# Editing a minibinder against a Frankia fibronectin type III-like domain

The target is a fibronectin type III-like domain-containing protein from an unclassified Frankia.

Target sequence: MDLSGGGMQPLELAADSLEYVLVPWVMTADGVDVDPVARGIAAELAFVRPGSVPAPEAWVTAQWERALGLWHARVLVGPEGAVPLPRGTYDVWVRASGGMQERPVRRSSGRVRVI

Starting binder and first template: NPPGEKRFFGPVSKKNIDLFVRKVENWLKEKGLKVKKEIEEGKDSLDVTLKTKSKKGKKTEVEQEFERDPDDPNMYEVEISVSPYLLKLMIKEQ

Predicted structure:
Amino acid sequence: MDLSGGGMQPLELAADSLEYVLVPWVMTADGVDVDPVARGIAAELAFVRPGSVPAPEAWVTAQWERALGLWHARVLVGPEGAVPLPRGTYDVWVRASGGMQERPVRRSSGRVRVI
Amino acid sequence: NPPGEKRFFGPVSKKNIDLFVRKVENWLKEKGLKVKKEIEEGKDSLDVTLKTKSKKGKKTEVEQEFERDPDDPNMYEVEISVSPYLLKLMIKEQ
Repeated sequence: MDLSGGGMQPLELAADSLEYVLVPWVMTADGVDVDPVARGIAAELAFVRPGSVPAPEAWVTAQWERALGLWHARVLVGPEGAVPLPRGTYDVWVRASGGMQERPVRRSSGRVRVI
Repeated sequence: NPPGEKRFFGPVSKKNIDLFVRKVENWLKEKGLKVKKEIEEGKDSLDVTLKTKSKKGKKTEVEQEFERDPDDPNMYEVEISVSPYLLKLMIKEQ
């Protein structure tokens, strides 16, 4: 399946940089805004080559960060014990679990390009 | 990222677009900024610009571009672009 991002430019990261990737995500339950930290909801990201879906082992633990009035799932990418990401282009996927029955999984249409 | 700008991408359901916009707008207002909202609607997109003015009169903005997912009509991707002054406020909050 071709899941292209509709023409948005990739987020560029230098291969030797130590940077956070942040994915904002608003969740609701029964029309009510969900605070993922208060609900004990875990977030995970997966960085996947375009045209592929995440394997079960591709998911990495993310932390919730509050910024711009939004919750973001964040992962530190780079060398030195961070999540390693070789040069290339990746689709970013996000999922949430715990604190609820549902386990939503979403592809962010945005891409990351490591240069 | 290019100097003077930070970009974020995330999924947003169609039903949650307004909530997404309001959360950012409320954050700006909580920082004491006057906010003017401008909306440009396209066929498969919505571009929301939140223009702000600080107490010193500096003009800043947050742009939220929502594009419909061609594979799921109830889902959009949002790209958020934040000007340098607001990046400083965001970092200071950390």

All structures and binding effects here are computed estimates that await experimental testing.

## Step 1: lysine 6 to arginine, leucine 19 to valine, glutamate 77 to arginine, glutamine 94 to leucine

These binder edits are together predicted to weaken binding. Arg6 gains a salt bridge to target Glu65, but the shorter Val19 only grazes target Val26. Position 77 loses its hydrogen bonds to target Ser109 and Gly110, and position 94 those to Glu65 and Arg66. The losses may outweigh the gain, and the template stays.

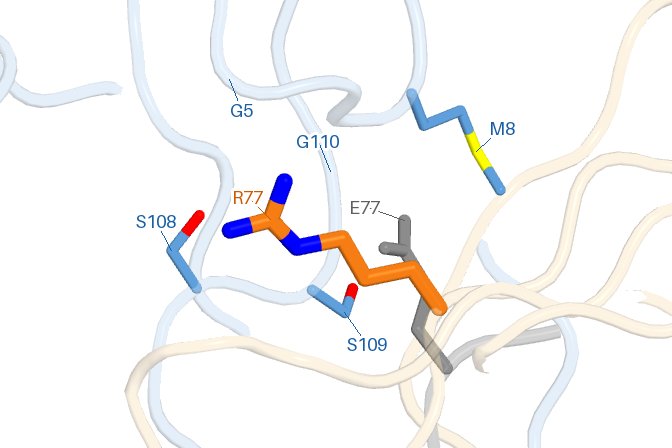
Glutamate 77 to arginine near target Met8, Ser109 and Gly110, with the old side chain gray, the new orange and target residues blue. Each close-up shows one of several predicted models, with close polar atoms joined by dashes; the description keeps to bonds found in a majority of the models.

## Step 2: lysine 6 to tyrosine, phenylalanine 9 to histidine, leucine 19 to arginine, aspartate 71 to leucine

This variant is a much poorer predicted binder and is discarded. It cannot be placed reliably on the target, so its contacts are unknown. It replaces two hydrophobic anchors, Phe9 (against target Met8, Leu11 and Gly110) and Leu19 (against target Val26 and Asp33), but no single edit can be blamed.

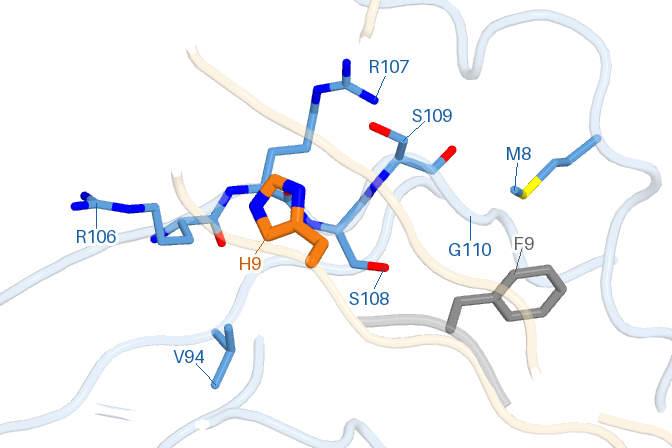
Phenylalanine 9 to histidine, laid onto the earlier pose near target Met8 and Gly110.

## Step 3: phenylalanine 8 to isoleucine

The modelled interaction gets much weaker. In the binder's first strand, Phe8 lies against target Leu22, Pro24, Leu68 and His72; isoleucine no longer reaches Leu68. A broad ring probably spans this patch better than a short, branched side chain. Phe8 stays.

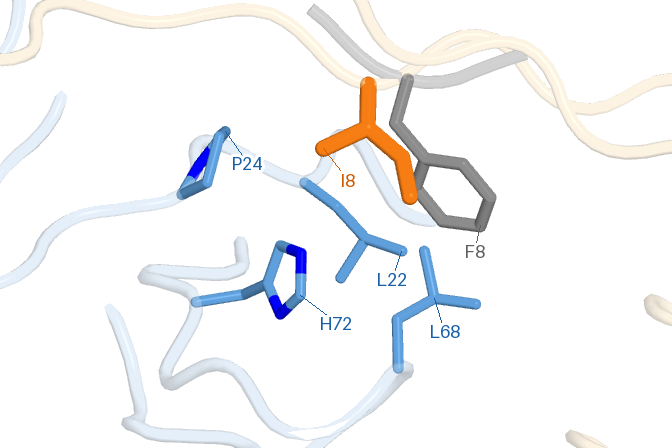
Phenylalanine 8 to isoleucine among target Leu22, Pro24, Leu68 and His72.

## Step 4: glutamate 67 to aspartate

This edit is predicted to be harmless but brings no gain. Glu67, in the binder's fourth strand, rests on target Met8, which the shorter aspartate only brushes. That contact seems to matter little, and the template is unchanged.

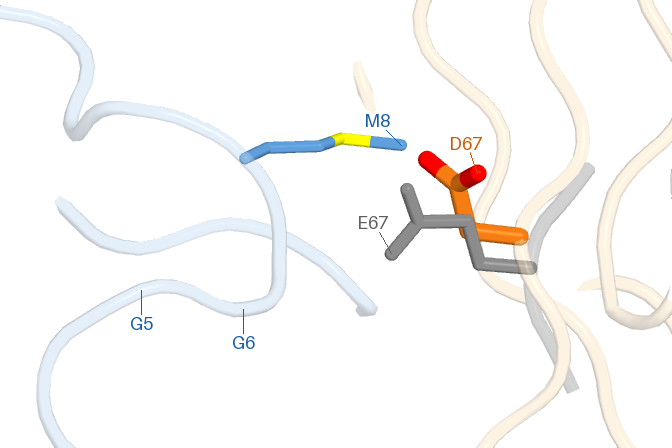
Glutamate 67 to aspartate beside target Gly5, Gly6 and Met8.

## Step 5: arginine 7 to tyrosine

The edit is predicted to destabilize the complex. Arg7, in the first strand, hydrogen-bonds to the backbone of target Gln9 and Pro10. Tyrosine instead meets target Leu11, Leu13 and Glu19 and pairs its backbone with Tyr20 and Leu22. The binder appears to shift into a less favorable arrangement despite these new contacts, so Arg7 stays.

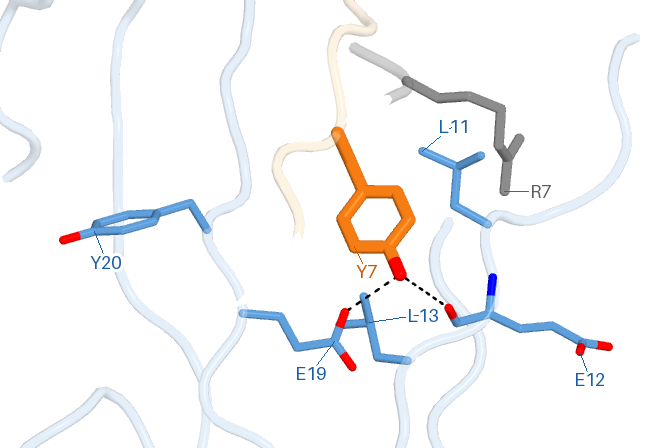
Arginine 7 to tyrosine near target Leu11, Leu13 and Glu19, with the old binder laid onto the new pose.

## Step 6: glutamate 77 to tyrosine

Tyrosine at this fifth-strand position makes a poorer predicted binder and is dropped. Its ring lies along target Arg107, Ser108 and Ser109, without glutamate's hydrogen bonds to Ser109 and Gly110. Binder Arg7 also loses its bond to target Pro10, so the bulky ring may disturb the surrounding fit.

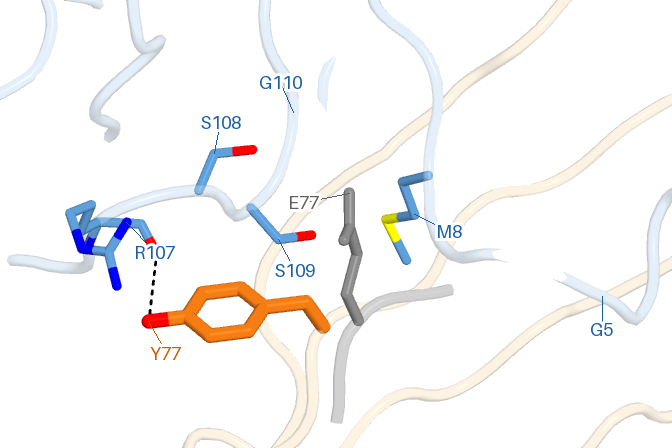
Glutamate 77 to tyrosine beside target Arg107, Ser108 and Ser109.

## Step 7: phenylalanine 9 to isoleucine

The modelled interaction weakens. Phe9, in the first strand, touches target Met8, Leu11 and Gly110, while isoleucine retains only Gly110. It probably lacks the reach for this site and offers no polar group in compensation. The template keeps Phe9.

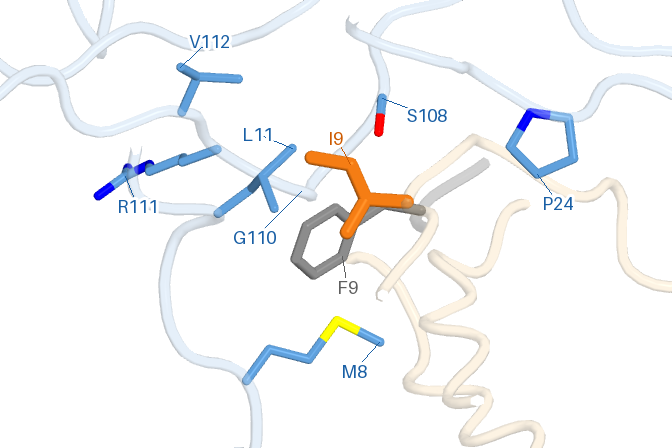
Phenylalanine 9 to isoleucine near target Met8, Leu11 and Gly110.

## Step 8: lysine 53 to isoleucine

This edit is predicted to strengthen binding, and the variant becomes the template. Neither side chain at this third-strand position touches the target consistently, so contacts do not explain the gain. Isoleucine favors strands and might steady the binder's fold.

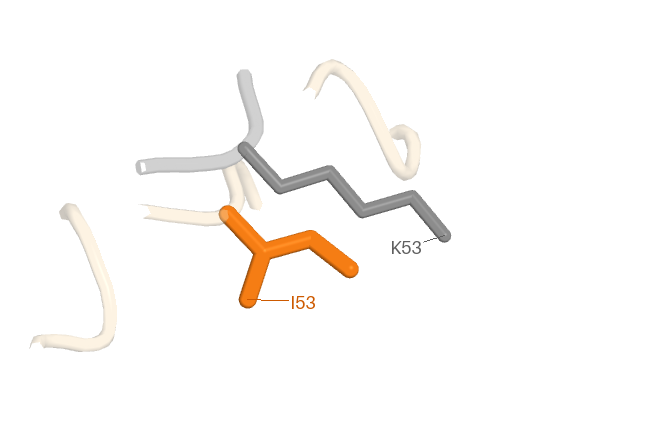
Lysine 53 to isoleucine, with no target residue near enough to draw.

## Step 9: glutamate 79 to methionine

On this template, the edit is predicted to be very harmful and is not kept. Both side chains, in the fifth strand, lie against target Met8. Binder Phe20 and Lys23 even add packing against target Trp25 and Asp33, respectively, so the contacts leave the loss unexplained.

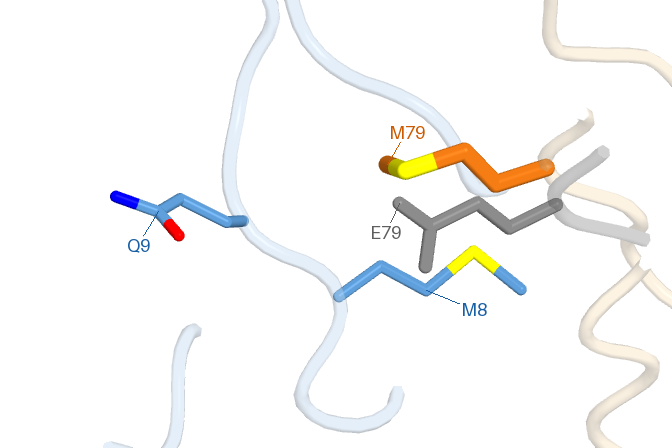
Glutamate 79 to methionine beside target Met8 and Gln9.

## Step 10: phenylalanine 8 to leucine, asparagine 16 to aspartate, glutamate 67 to tyrosine, valine 78 to isoleucine

The combination is predicted to destabilize the complex greatly and is set aside. No dependable binding arrangement emerges. Removing the Phe8 ring from the patch around target Leu68 is a plausible cause, given step 3, but the other edits could contribute.

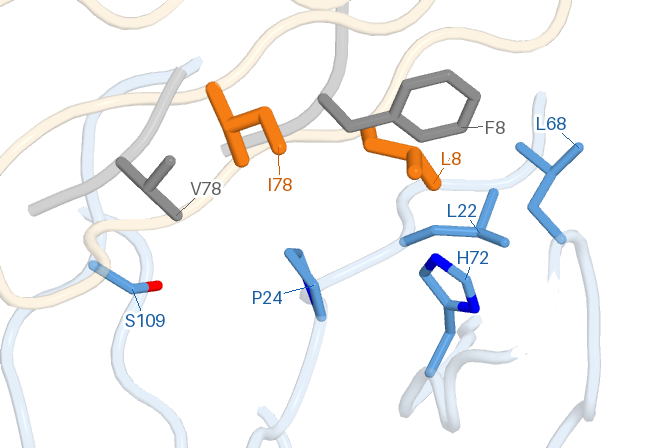
Phenylalanine 8 to leucine and valine 78 to isoleucine, with target Leu22, Pro24, Leu68, His72 and Ser109.

## Step 11: glutamate 77 to leucine

The result is a far poorer predicted binder. In this template Glu77 merely rests on target Ser109, and leucine adds Ser108. In the binder's first helix, however, Leu19 loses its packing on target Asp33, and Lys23 on Val26. The cost may come from a shift across the interface. The template stands.

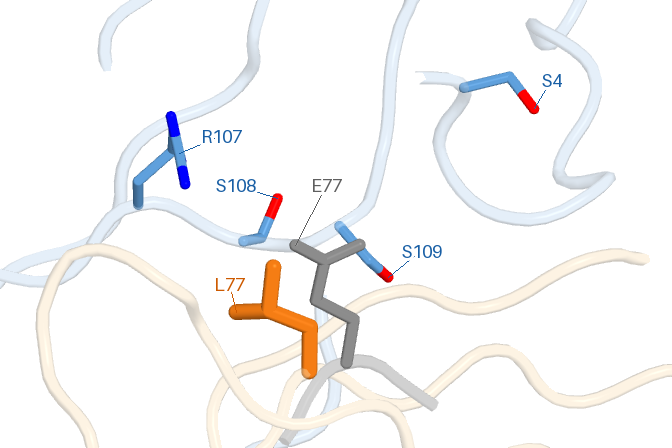
Glutamate 77 to leucine beside target Arg107, Ser108 and Ser109.

## Step 12: phenylalanine 9 to glutamine

Predicted binding is about the same. Glutamine preserves the contacts with target Leu11 and Gly110, and its amide hydrogen-bonds to the backbone of target Gln9 and Arg111. These bonds plausibly offset the loss of the ring. The template is retained.

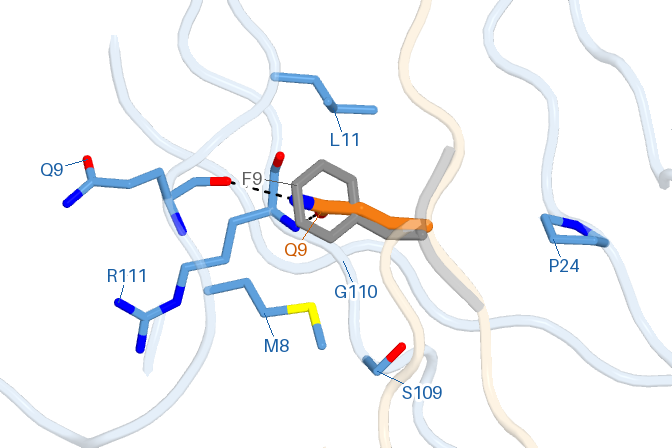
Phenylalanine 9 to glutamine among target Gln9, Leu11, Gly110 and Arg111.

## Step 13: asparagine 16 to tyrosine, valine 24 to alanine, tryptophan 27 to methionine, glutamate 67 to aspartate

These edits are predicted to weaken binding sharply and are abandoned. The binder's placement becomes uncertain. In its first helix, Val24 had covered target Leu70, and Trp27 target Leu68 and Gly69. Shrinking both may strip away hydrophobic support, though neither edit is tested alone.

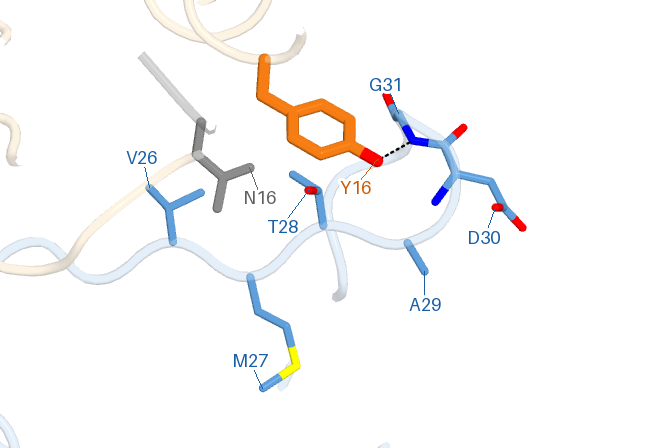
Asparagine 16 to tyrosine near target Val26 and Thr28.

## Step 14: phenylalanine 8 to tryptophan, phenylalanine 20 to valine, glutamate 77 to aspartate, valine 82 to isoleucine

The modelled interaction becomes far weaker. Trp8 and Ile82 keep their predecessors' partners, and Asp77 hydrogen-bonds to target Ser108 and Ser109. Yet Val20 no longer reaches target Pro24, and binder Leu19 and Lys23 slip off target Val26. Looser helix packing may outweigh the new bonds. None of these edits is kept.

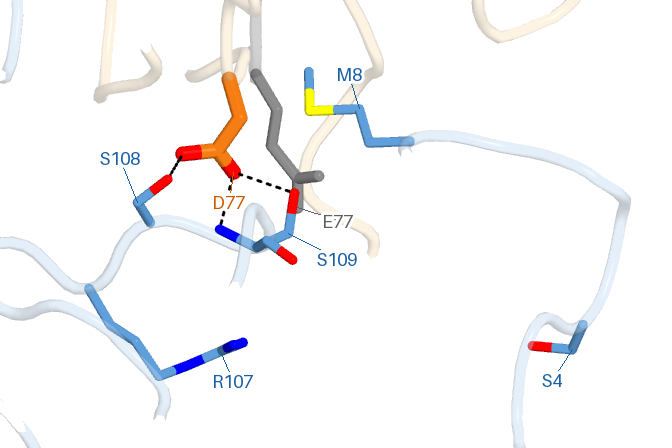
Glutamate 77 to aspartate beside target Ser108 and Ser109.

## Step 15: arginine 7 to glutamine, phenylalanine 9 to leucine, proline 11 to phenylalanine, isoleucine 80 to phenylalanine

This set is predicted to be very harmful, and the template stays. No trustworthy pose is found. Binder Pro11 had nestled against target Trp25, Val94, Arg106 and Ser108, and Ile80 against Leu68. Phenylalanine might crowd either site, but these effects cannot be separated from those at positions 7 and 9.

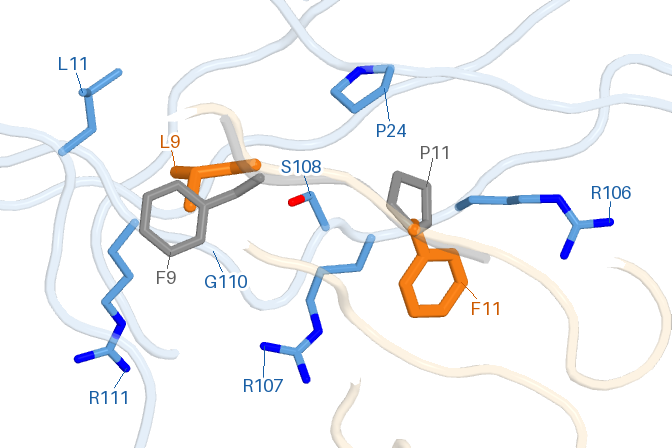
Phenylalanine 9 to leucine and proline 11 to phenylalanine near target Leu11, Arg106, Ser108 and Gly110.

## Step 16: phenylalanine 9 to glutamine, serine 54 to aspartate, glutamate 77 to leucine, glutamate 79 to methionine

Together these edits are predicted to stabilize the complex, and all are carried forward. Binder Gln9 again bonds to the backbone of target Gln9 and Arg111. Leu77 now covers target Met8, Ser109 and Gly110, while Met79 reaches both Met8 and Leu11. Asp54 makes no lasting contact, and binder Asp69 loses a salt bridge to target Arg107.

Singly, Leu77 and Met79 were each predicted to be very harmful and Gln9 neutral. Replacing the Phe9 ring may let the two hydrophobic side chains settle together around target Met8, although no variant isolates this effect.

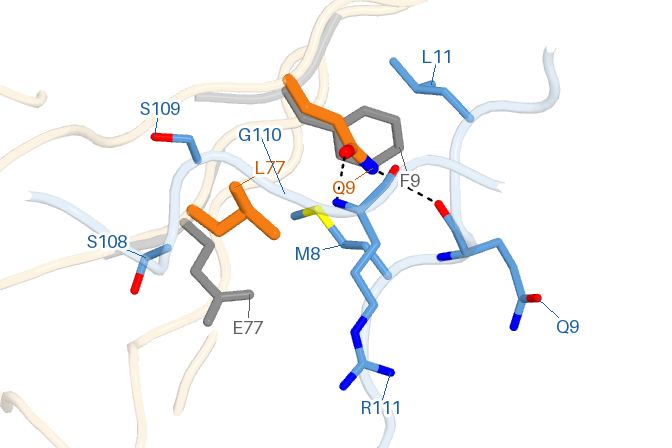
Phenylalanine 9 to glutamine and glutamate 77 to leucine near target Met8, Gln9, Leu11, Ser109, Gly110 and Arg111.

## What the target wants from a binder

The best design, a far better predicted binder than the start and with a confidently modelled interface, combines the edits of steps 8 and 16.

Final sequence: NPPGEKRFQGPVSKKNIDLFVRKVENWLKEKGLKVKKEIEEGKDSLDVTLKTIDKKGKKTEVEQEFERDPDDPNMYLVMISVSPYLLKLMIKEQ

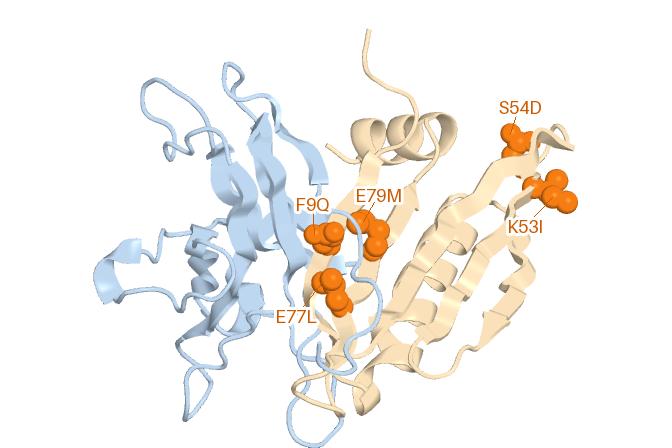
The final complex, with the target pale blue, the binder pale orange and side chains that differ from the start as orange spheres.

The predictions favor an aromatic ring at binder position 8, spanning target Leu22, Pro24, Leu68 and His72, and a compact Pro11 against target Trp25 and Val94. The best design also keeps hydrophobic helix residues Leu19, Phe20, Val24 and Trp27 over target Val26 and Leu68 to Leu70. Binder Lys23 forms a salt bridge with target Asp33, while Val82 and Met90 add cover on Leu68.

Around target Met8, Leu11 and Gly110, the predictions favor a hydrogen-bonding glutamine at position 9 together with hydrophobic Leu77 and Met79. Away from the interface, they favor isoleucine at 53.

They disfavor isoleucine at 8 or 9, tyrosine at 7 or 77, combinations that shrink the helix's contact residues, and Leu77 or Met79 introduced alone.